The target was ester cyclase from Actinomycetes.

Target sequence: MTTTEQNLRTARAWLLDAFNNHRVEAVPDYISEHYINVGTTALTGHEAGRAVIAQADMWAPDRHIDIRYLTATDDVVMVLFTLSGTHSGTFQDIPATGRRFSVWMSDVFRFDDAGKMIEGWVIGKGDLRAALADQSH

Starting nanobody, numbered sequentially rather than by an antibody scheme: QVQLQESGGGLVQPGGSLRLSCAASGSISSIYFVGWYRQAPGKQREPVAISLSPSNTHYAEPVKGRFTISRDNAQNKVYLQMNSLKPEDTAVYYCWLLLKGGIGVSWGQGTQVTVSS

Folding the sequences together gives this model.
């Protein structure tokens, strides 16, 4: 199995096995202790990974990820997916609405030589916020 | 602070073409990710085309074969070439760039594309 194939497998398992299945204990299997989630929090390393699962457990414990596209170039993986669930707790400053949501999200991960995610970027948090705050026109 | 500007939209007849531009202030010589998204009135923003490189690009099914992402590092721009436009392509188009150094440059005000006969 090539390094690129390993990185694809790791990114998939992070989303489907760890994040979606509430497996905070699995974070070190996927995420470097030096991990940075660029532009989102001050938390780094395994704490950042544990926090994203814990927060999602609060506002969307029934969450489901449907991966639509997964590819890699060099040490970077891109994942396009939908995130769905019930808005059951506070997300940022938006109190629970009880409504179903489904939004497009993209994650981009860079991997280190040990096959762990070391940098991550999340695209679509604003769209998630908008979907939870406003029902449209 | 890095700013992002979409441009190149307009009114066009079905079958026509437009080229959208996405420019970020500063250097974009090392773009990790380009995403073009669109939002039609009353709908959620949806991906149209996303790319890590020219060879690793995903196009939404309705636009495959008609839309193409390209880059011009000398001008710090990325483009979306839209051919064979249809009324259902009417939307505000947005881009997102992820630059080397971990700077994500998200949505500007967008550029309106209107396809009508």
């Amino acid at each position: 199995m090539t390094t690129t194939e390993q990185n694809l497998r790791t990114a998939r398992a992070w989303l489907l096995d760890a994040f979606n299945n509430h497996r905070v204990e699995a974070v070190p299997d996927y995420i470097s202790e030096h991990y940075i989630n660029v532009g989102t929090t001050a938390l780094t390393g395994h704490e950042a990974g544990r926090a994203v699962i814990a927060q999602a457990d609060m506002w969307a414990p029934d969450r489901h990820i449907d991966i639509r596209y997964l590819t890699a170039t060099d040490d970077v993986v891109m994942v396009l997916f939908t995130l769905s669930g019930t808005h059951s707790g506070t997300f940022q400053d938006i109190p629970a609405t009880g409504r179903r949501f489904s939004v497009w999200m993209s994650d981009v991960f860079r991997f280190d030589d040990a096959g762990k995610m070391i940098e991550g970027w999340v695209i679509g948090k604003g769209d998630l916020r908008a979907a939870l705050a406003d029902q449209s026109h | 602070q890095v700013q992002l500007q979409e441009s190149g939209g307009g009114l066009v007849q079905p079958g026509g073409s437009l080229r959208l531009s996405c420019a970020a202030s500063g250097s974009i010589s090392s773009i990790y990710f380009v995403g073009w998204y669109r939002q039609a009135p009353g709908k959620q923003r949806e991906p149209v085309a996303i790319s890590l490189s020219p060879s690793n690009t995903h196009y939404a099914e309705p636009v495959k074969g008609r839309f193409t992402i390209s880059r011009d590092n000398a001008q710090n721009k990325v483009y979306l070439q839209m051919n064979s436009l249809k009324p259902e392509d009417t939307a505000v188009y947005y881009c997102w760039l992820l630059l080397k150094g971990g700077i994500g440059v998200s949505w500007g005000q967008g550029t309106q594309v209107t396809v009508s006969s």

All structures and binding effects described here were predicted by computation, and none was measured in the laboratory.

## Candidate 1: H58N

The CDR2 mutation H58N caused predicted affinity to fall sharply. The histidine had rested against target Y69, whereas the asparagine variant could not be placed reliably on the target. A small amide was probably an inadequate substitute for a ring beside this tyrosine, and the starting nanobody remained the working design.

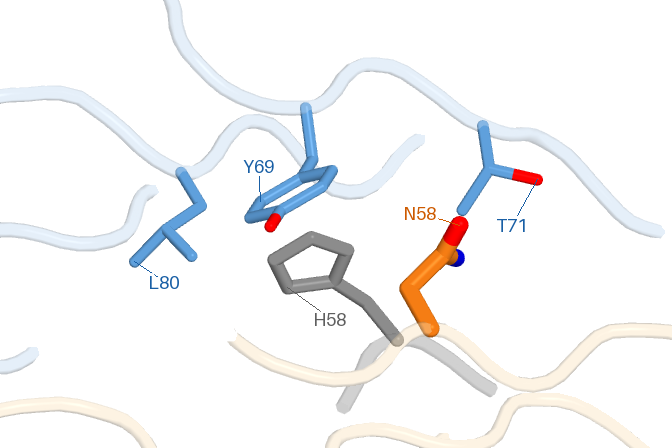
H58N is shown with the old side chain in gray, the new one in orange and target Y69, T71 and L80 in blue. The close-ups each come from a single predicted structure, whose polar contacts are dashed; a bond that most other predictions lack is treated as absent in the text.

## Candidate 2: I50L, L98S and G102E

Combining I50L in CDR2 with L98S and G102E in CDR3 gave a much poorer predicted binder, which was discarded. Binder I50 had contacted target M78 and L80, binder L98 had met target V108 and W121, and the backbone of binder G102 had hydrogen-bonded to that tryptophan. No dependable complex emerged afterward. Serine may have sacrificed hydrophobic packing, but its effect was not isolated.

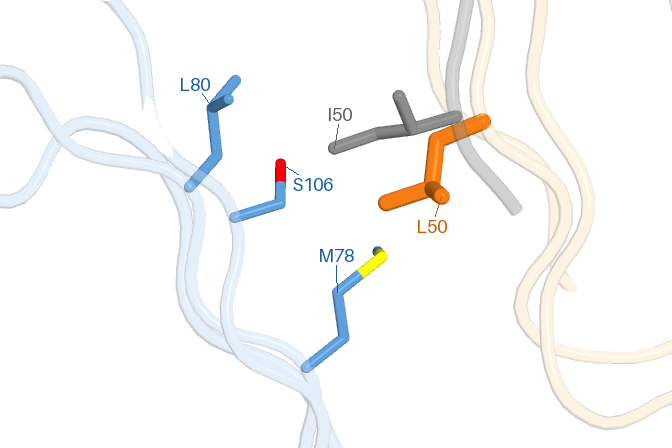
I50L is shown near target M78, L80 and S106, with the variant superimposed on the earlier pose.

## Candidate 3: Y32I

Predicted affinity rose with Y32I in CDR1, and the mutation entered the working design. The tyrosine had only grazed target R110, while isoleucine settled against target V76. Exchanging a marginal contact for one between branched hydrophobic side chains plausibly explained the gain.

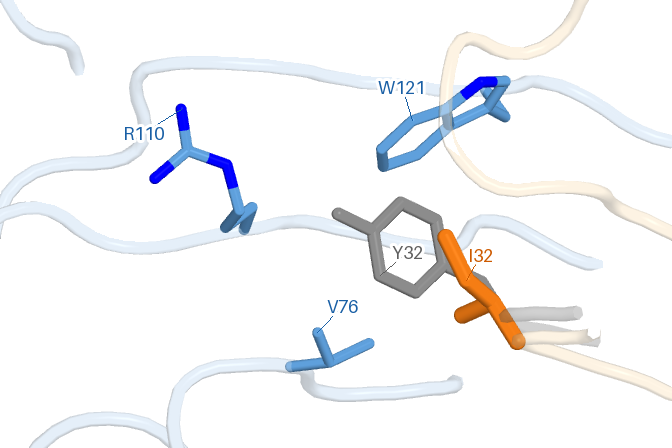
Y32I is shown with target V76, R110 and W121.

## Candidate 4: L52H

L52H in CDR2 was expected to hurt binding and was not retained. Leucine had lain across target T71, A72, T73 and M78, but histidine engaged only T73, adding a hydrogen bond there. The nanobody shifted, and its F33 left target I123 and reached target T71. New hydrogen bonds, including one from binder Y37 to target S106, apparently did not repay the lost packing.

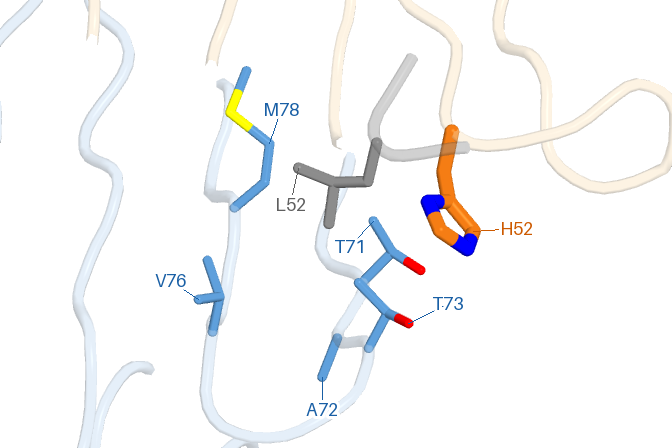
L52H is shown beside target T71, A72, T73, V76 and M78.

## Candidate 5: H58L

With H58L, predicted affinity fell, so the histidine stayed. Leucine preserved the contact with target Y69, leaving no obvious loss to explain the result. A flat ring may simply have fitted the tyrosine better than a branched aliphatic group.

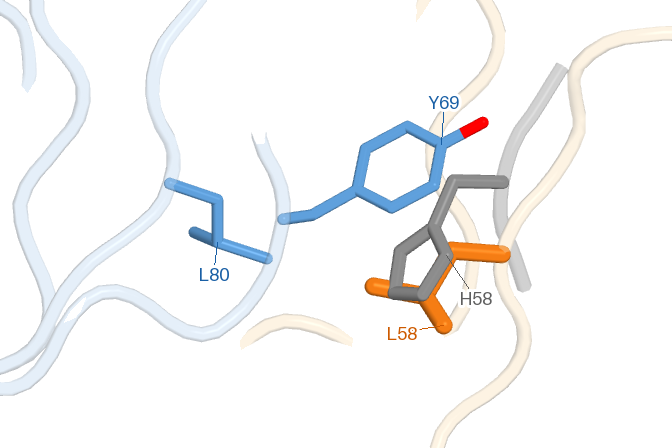
H58L is shown next to target Y69 and L80.

## Candidate 6: F33Y

The CDR1 mutation F33Y yielded a poorer predicted binder and was set aside. Tyrosine kept the phenylalanine's contacts with target M78 and I123 and also reached V108, while the backbone of binder Y59 gained a hydrogen bond to target Y69. These additions did not account for the decline, although placing a hydroxyl among hydrophobic side chains may have been costly.

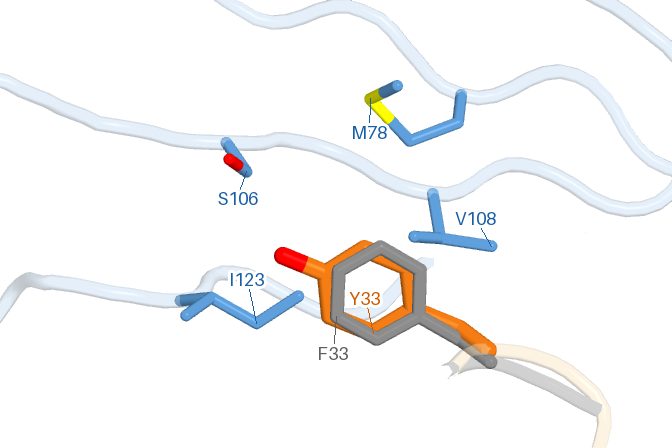
F33Y is shown among target M78, S106, V108 and I123.

## Candidate 7: L52Y, N56L and G102N

Together, L52Y, N56L and G102N lowered predicted affinity steeply, leaving the working design unchanged. Binder L52 had covered target T71 to T73 and M78, and binder N56 had hydrogen-bonded to target Y69, T71 and the A72 backbone. Binder G102 had only brushed the target. The variant had no reliable binding mode, perhaps because a leucine side chain cannot form those hydrogen bonds or because tyrosine crowded the strand.

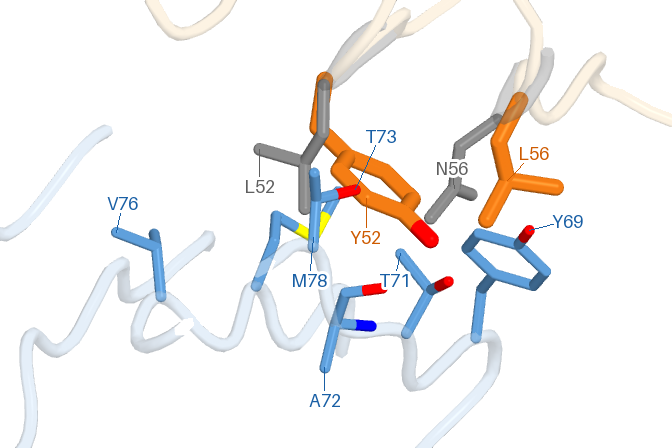
L52Y and N56L are overlaid on the earlier pose, near target Y69, T71, A72, T73 and M78.

## Candidate 8: H58Y, W96M and G104F

H58Y, with W96M and G104F in CDR3, produced a far better predicted binder, and all three mutations were carried forward. Binder Y58 retained target Y69 and extended to L80, while binder M96 met target I123 as tryptophan had. Binder F104 lay against target W121 and I123, where glycine had made no persistent contact. Broader hydrophobic coverage was a plausible cause, but this candidate alone could not apportion the credit.

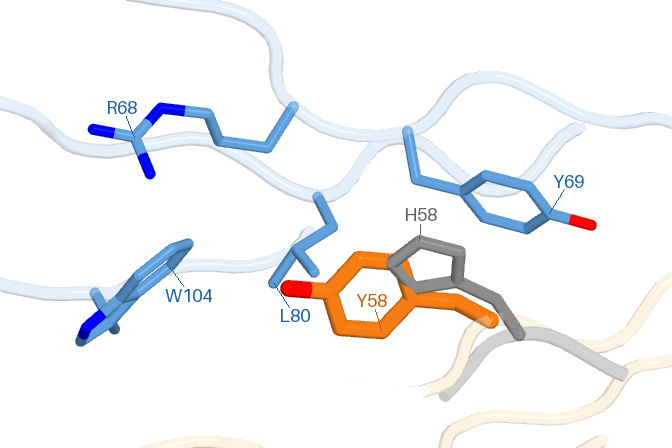
H58Y is shown with target R68, Y69, L80 and W104.

## Candidate 9: L52H

Introduced into the updated working design, L52H again reduced predicted affinity and was dropped. Histidine hydrogen-bonded to target T73 but gave up the leucine's contacts with T71, A72 and M78. The nanobody also moved, losing hydrogen bonds from its Q44 to the target S102 backbone and from its T57 backbone to target Y69. The disturbance thus appeared to spread well beyond the mutated site.

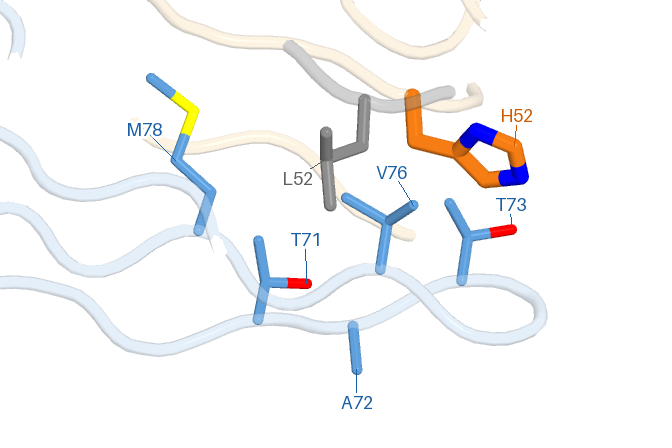
L52H is shown against target T71, A72, T73, V76 and M78.

## Candidate 10: F33L

F33L was expected to help binding and joined the working design. Leucine held on to target M78 but no longer reached I123, so the contacts offered no direct explanation. Taken with F33Y, the result suggested that this position preferred a compact, nonpolar side chain.

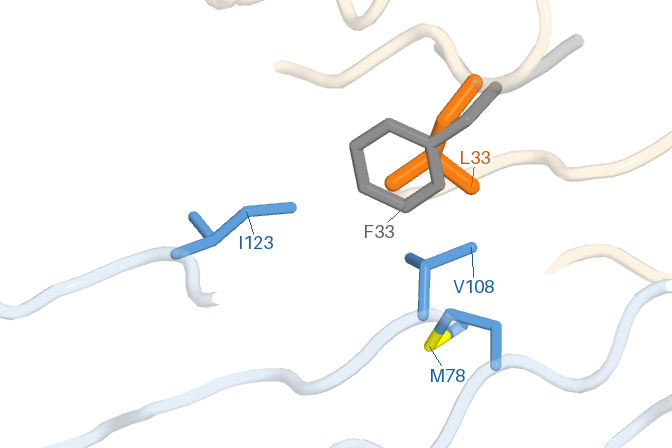
F33L is shown near target M78, V108 and I123.

## Candidate 11: L52H

On the background containing L33, L52H made predicted affinity fall markedly, and leucine was kept. Close packing against target T71, A72 and T73 gave way to glancing contacts, and binder N56 no longer rested on target T71. Histidine formed no hydrogen bond to target T73 this time, which may have contributed to the larger penalty.

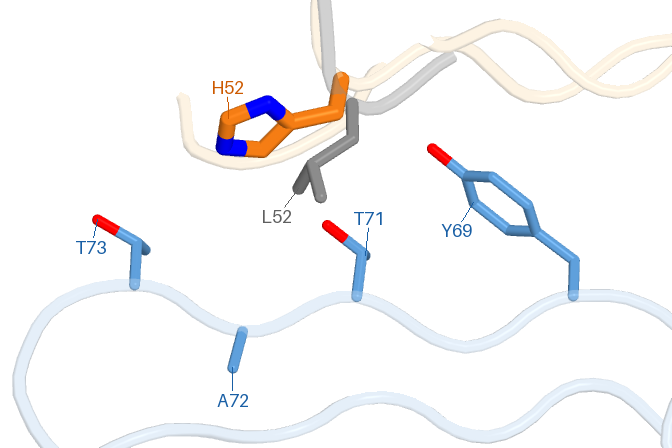
L52H is shown with target Y69, T71, A72 and T73, with the previous binder superimposed on the new pose.

## Candidate 12: L33Y, T57S and L98F

The combination of L33Y, T57S and L98F was expected to hurt binding severely and was not adopted. Binder Y33 touched target V108 as well as M78, binder S57 kept the backbone hydrogen bond to target Y69, and binder F98 still met target V108 and W121. Elsewhere, binder R45 lost its packing against target D127. The largely preserved contacts explained little, although tyrosine at position 33 had already been unfavorable alone.

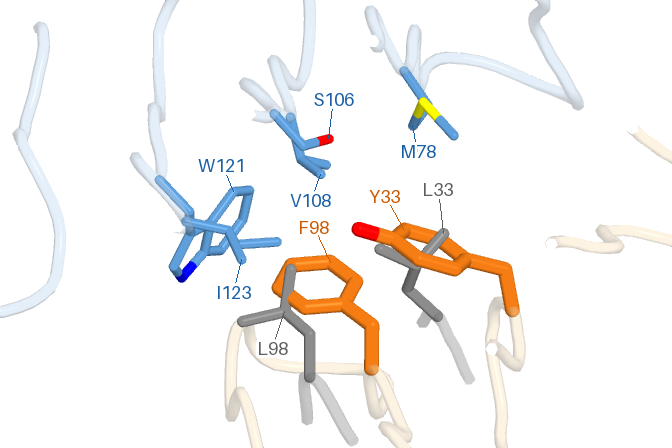
L33Y and L98F are shown with target M78, S106, V108, W121 and I123.

## Candidate 13: I50M, L52D and G101R

When I50M, L52D and G101R were introduced together, predicted affinity dropped greatly and the candidate was discarded. Binder I50 had lain against target M78 and L80, and binder L52 along target T71 to T73, while binder G101 had no stable partner. The variant could not be positioned with confidence. Burying a charged aspartate in place of leucine was one possible cause, inseparable here from the other mutations.

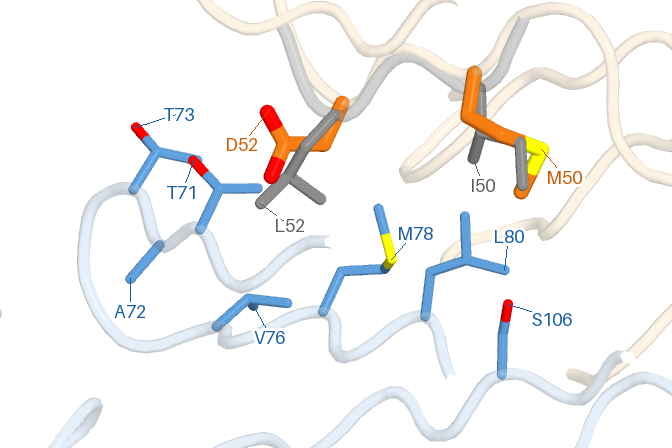
L52D and I50M are overlaid on the earlier pose, beside target T71, A72, T73, M78 and L80.

## Candidate 14: N56Q

N56Q in CDR2 gave a much poorer predicted binder and went no further. Asparagine had nestled against target T71 and hydrogen-bonded to it and to the A72 backbone. With glutamine, no credible pose was found. Because the amide was conserved and only a methylene added, these bonds probably depended on side-chain length.

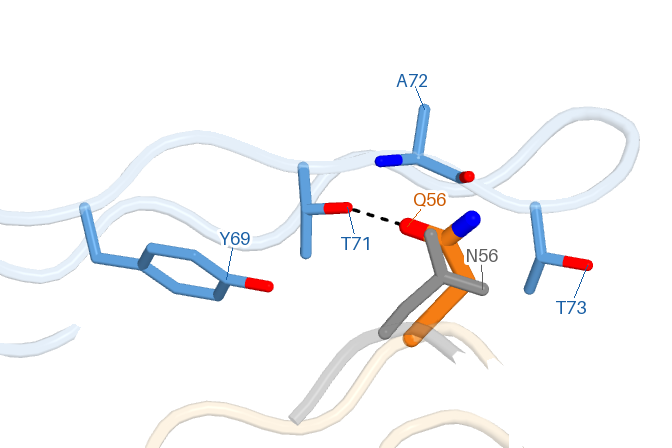
N56Q is shown alongside target Y69, T71, A72 and T73.

## Candidate 15: Y58G

Y58G brought a large fall in predicted affinity, so tyrosine was retained. Removing the ring that had spanned target Y69 and L80 left the complex without a well-defined arrangement. Like the asparagine and leucine results, this pointed to a preference for an aromatic residue at binder position 58.

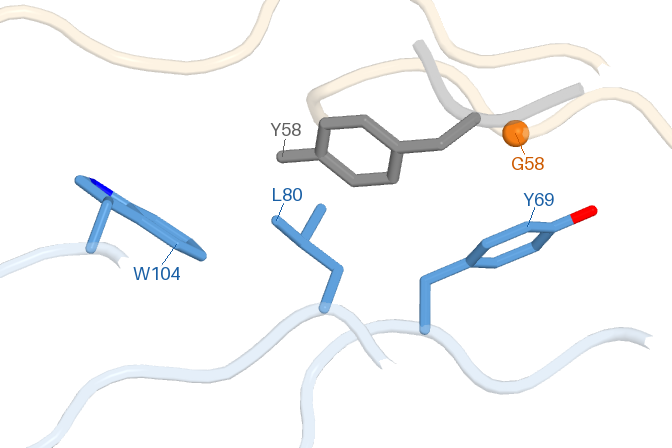
Y58G is shown with target Y69, L80 and W104.

## Candidate 16: I32W, L52S and G102I

A candidate carrying I32W, L52S and G102I was a poorer predicted binder and was rejected. Binder I32 had by then been resting on target W121, whereas tryptophan, in a shifted pose, covered target T71 to T73 and V76 to M78. Binder S52 only skimmed target Y69 and T71, and binder I102 found no lasting contact. Tryptophan thus occupied the surface vacated by leucine, apparently without fully compensating for the rearrangement.

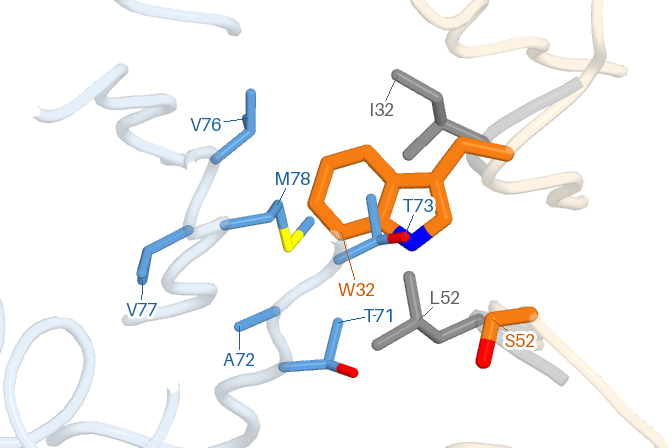
I32W and L52S are shown near target T71 to T73 and V76 to M78, with the previous binder superimposed on the new pose.

## Candidate 17: F104G

The reversion F104G raised predicted affinity and was accepted. In the working design, the phenylalanine no longer made steady contact with the target, and the restored glycine lightly touched target W121. The ring had seemingly become dispensable bulk, suggesting that the lasting benefit of candidate 8 came from H58Y, W96M or both.

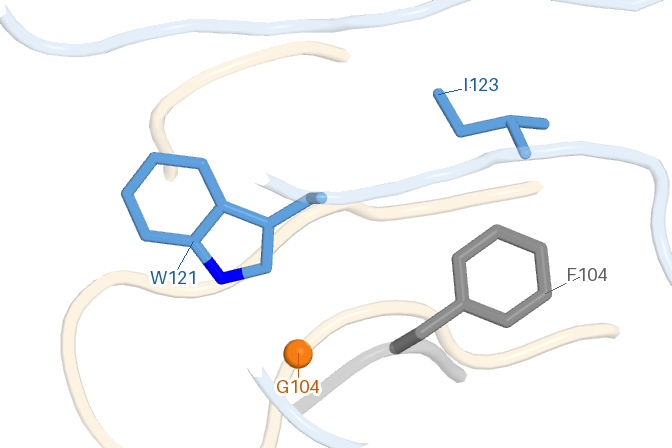
F104G is shown beside target W121 and I123.

## The final design and the target's preferences

Candidate 17 was the best design overall. It carried Y32I, F33L, H58Y and W96M, had a confidently modelled interface, and was a far better predicted binder than the starting nanobody.

Final sequence: QVQLQESGGGLVQPGGSLRLSCAASGSISSIILVGWYRQAPGKQREPVAISLSPSNTYYAEPVKGRFTISRDNAQNKVYLQMNSLKPEDTAVYYCMLLLKGGIGVSWGQGTQVTVSS

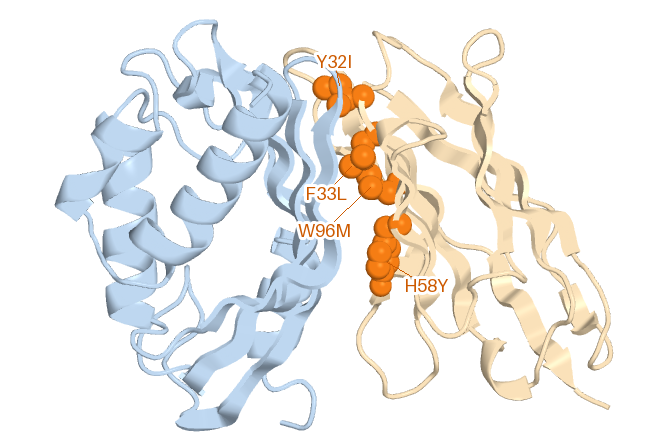
The final complex is shown with the target in pale blue, the binder in pale orange and the side chains that differ from the start as orange spheres.

The predictions favored closely fitted, mostly nonpolar side chains across the target's strands, with CDR2 especially sensitive. There, the preferred binder had an aromatic ring at position 58 against target Y69 and L80, leucine at 52 along target T71 to T73, and a short amide at 56 bonding to target T71 and the A72 backbone. In CDR1, aliphatic residues were favored at 32 and 33, which finally contacted target W121 and M78, respectively.

Other contacts supported the modelled interface but were not tested individually. Binder P47 and I50 covered the patch around target L80, binder L98 met target V108 and W121, and binder M96, V105 and W107 gathered around target I123. Binder R45 formed a salt bridge with target D127.

The predictions argued against histidine at binder position 52, a longer amide at 56, tyrosine at 33, loss of the ring at 58 and an unengaged phenylalanine at 104. Added hydrogen bonds or contacts did not reliably raise predicted affinity, particularly when they displaced existing packing.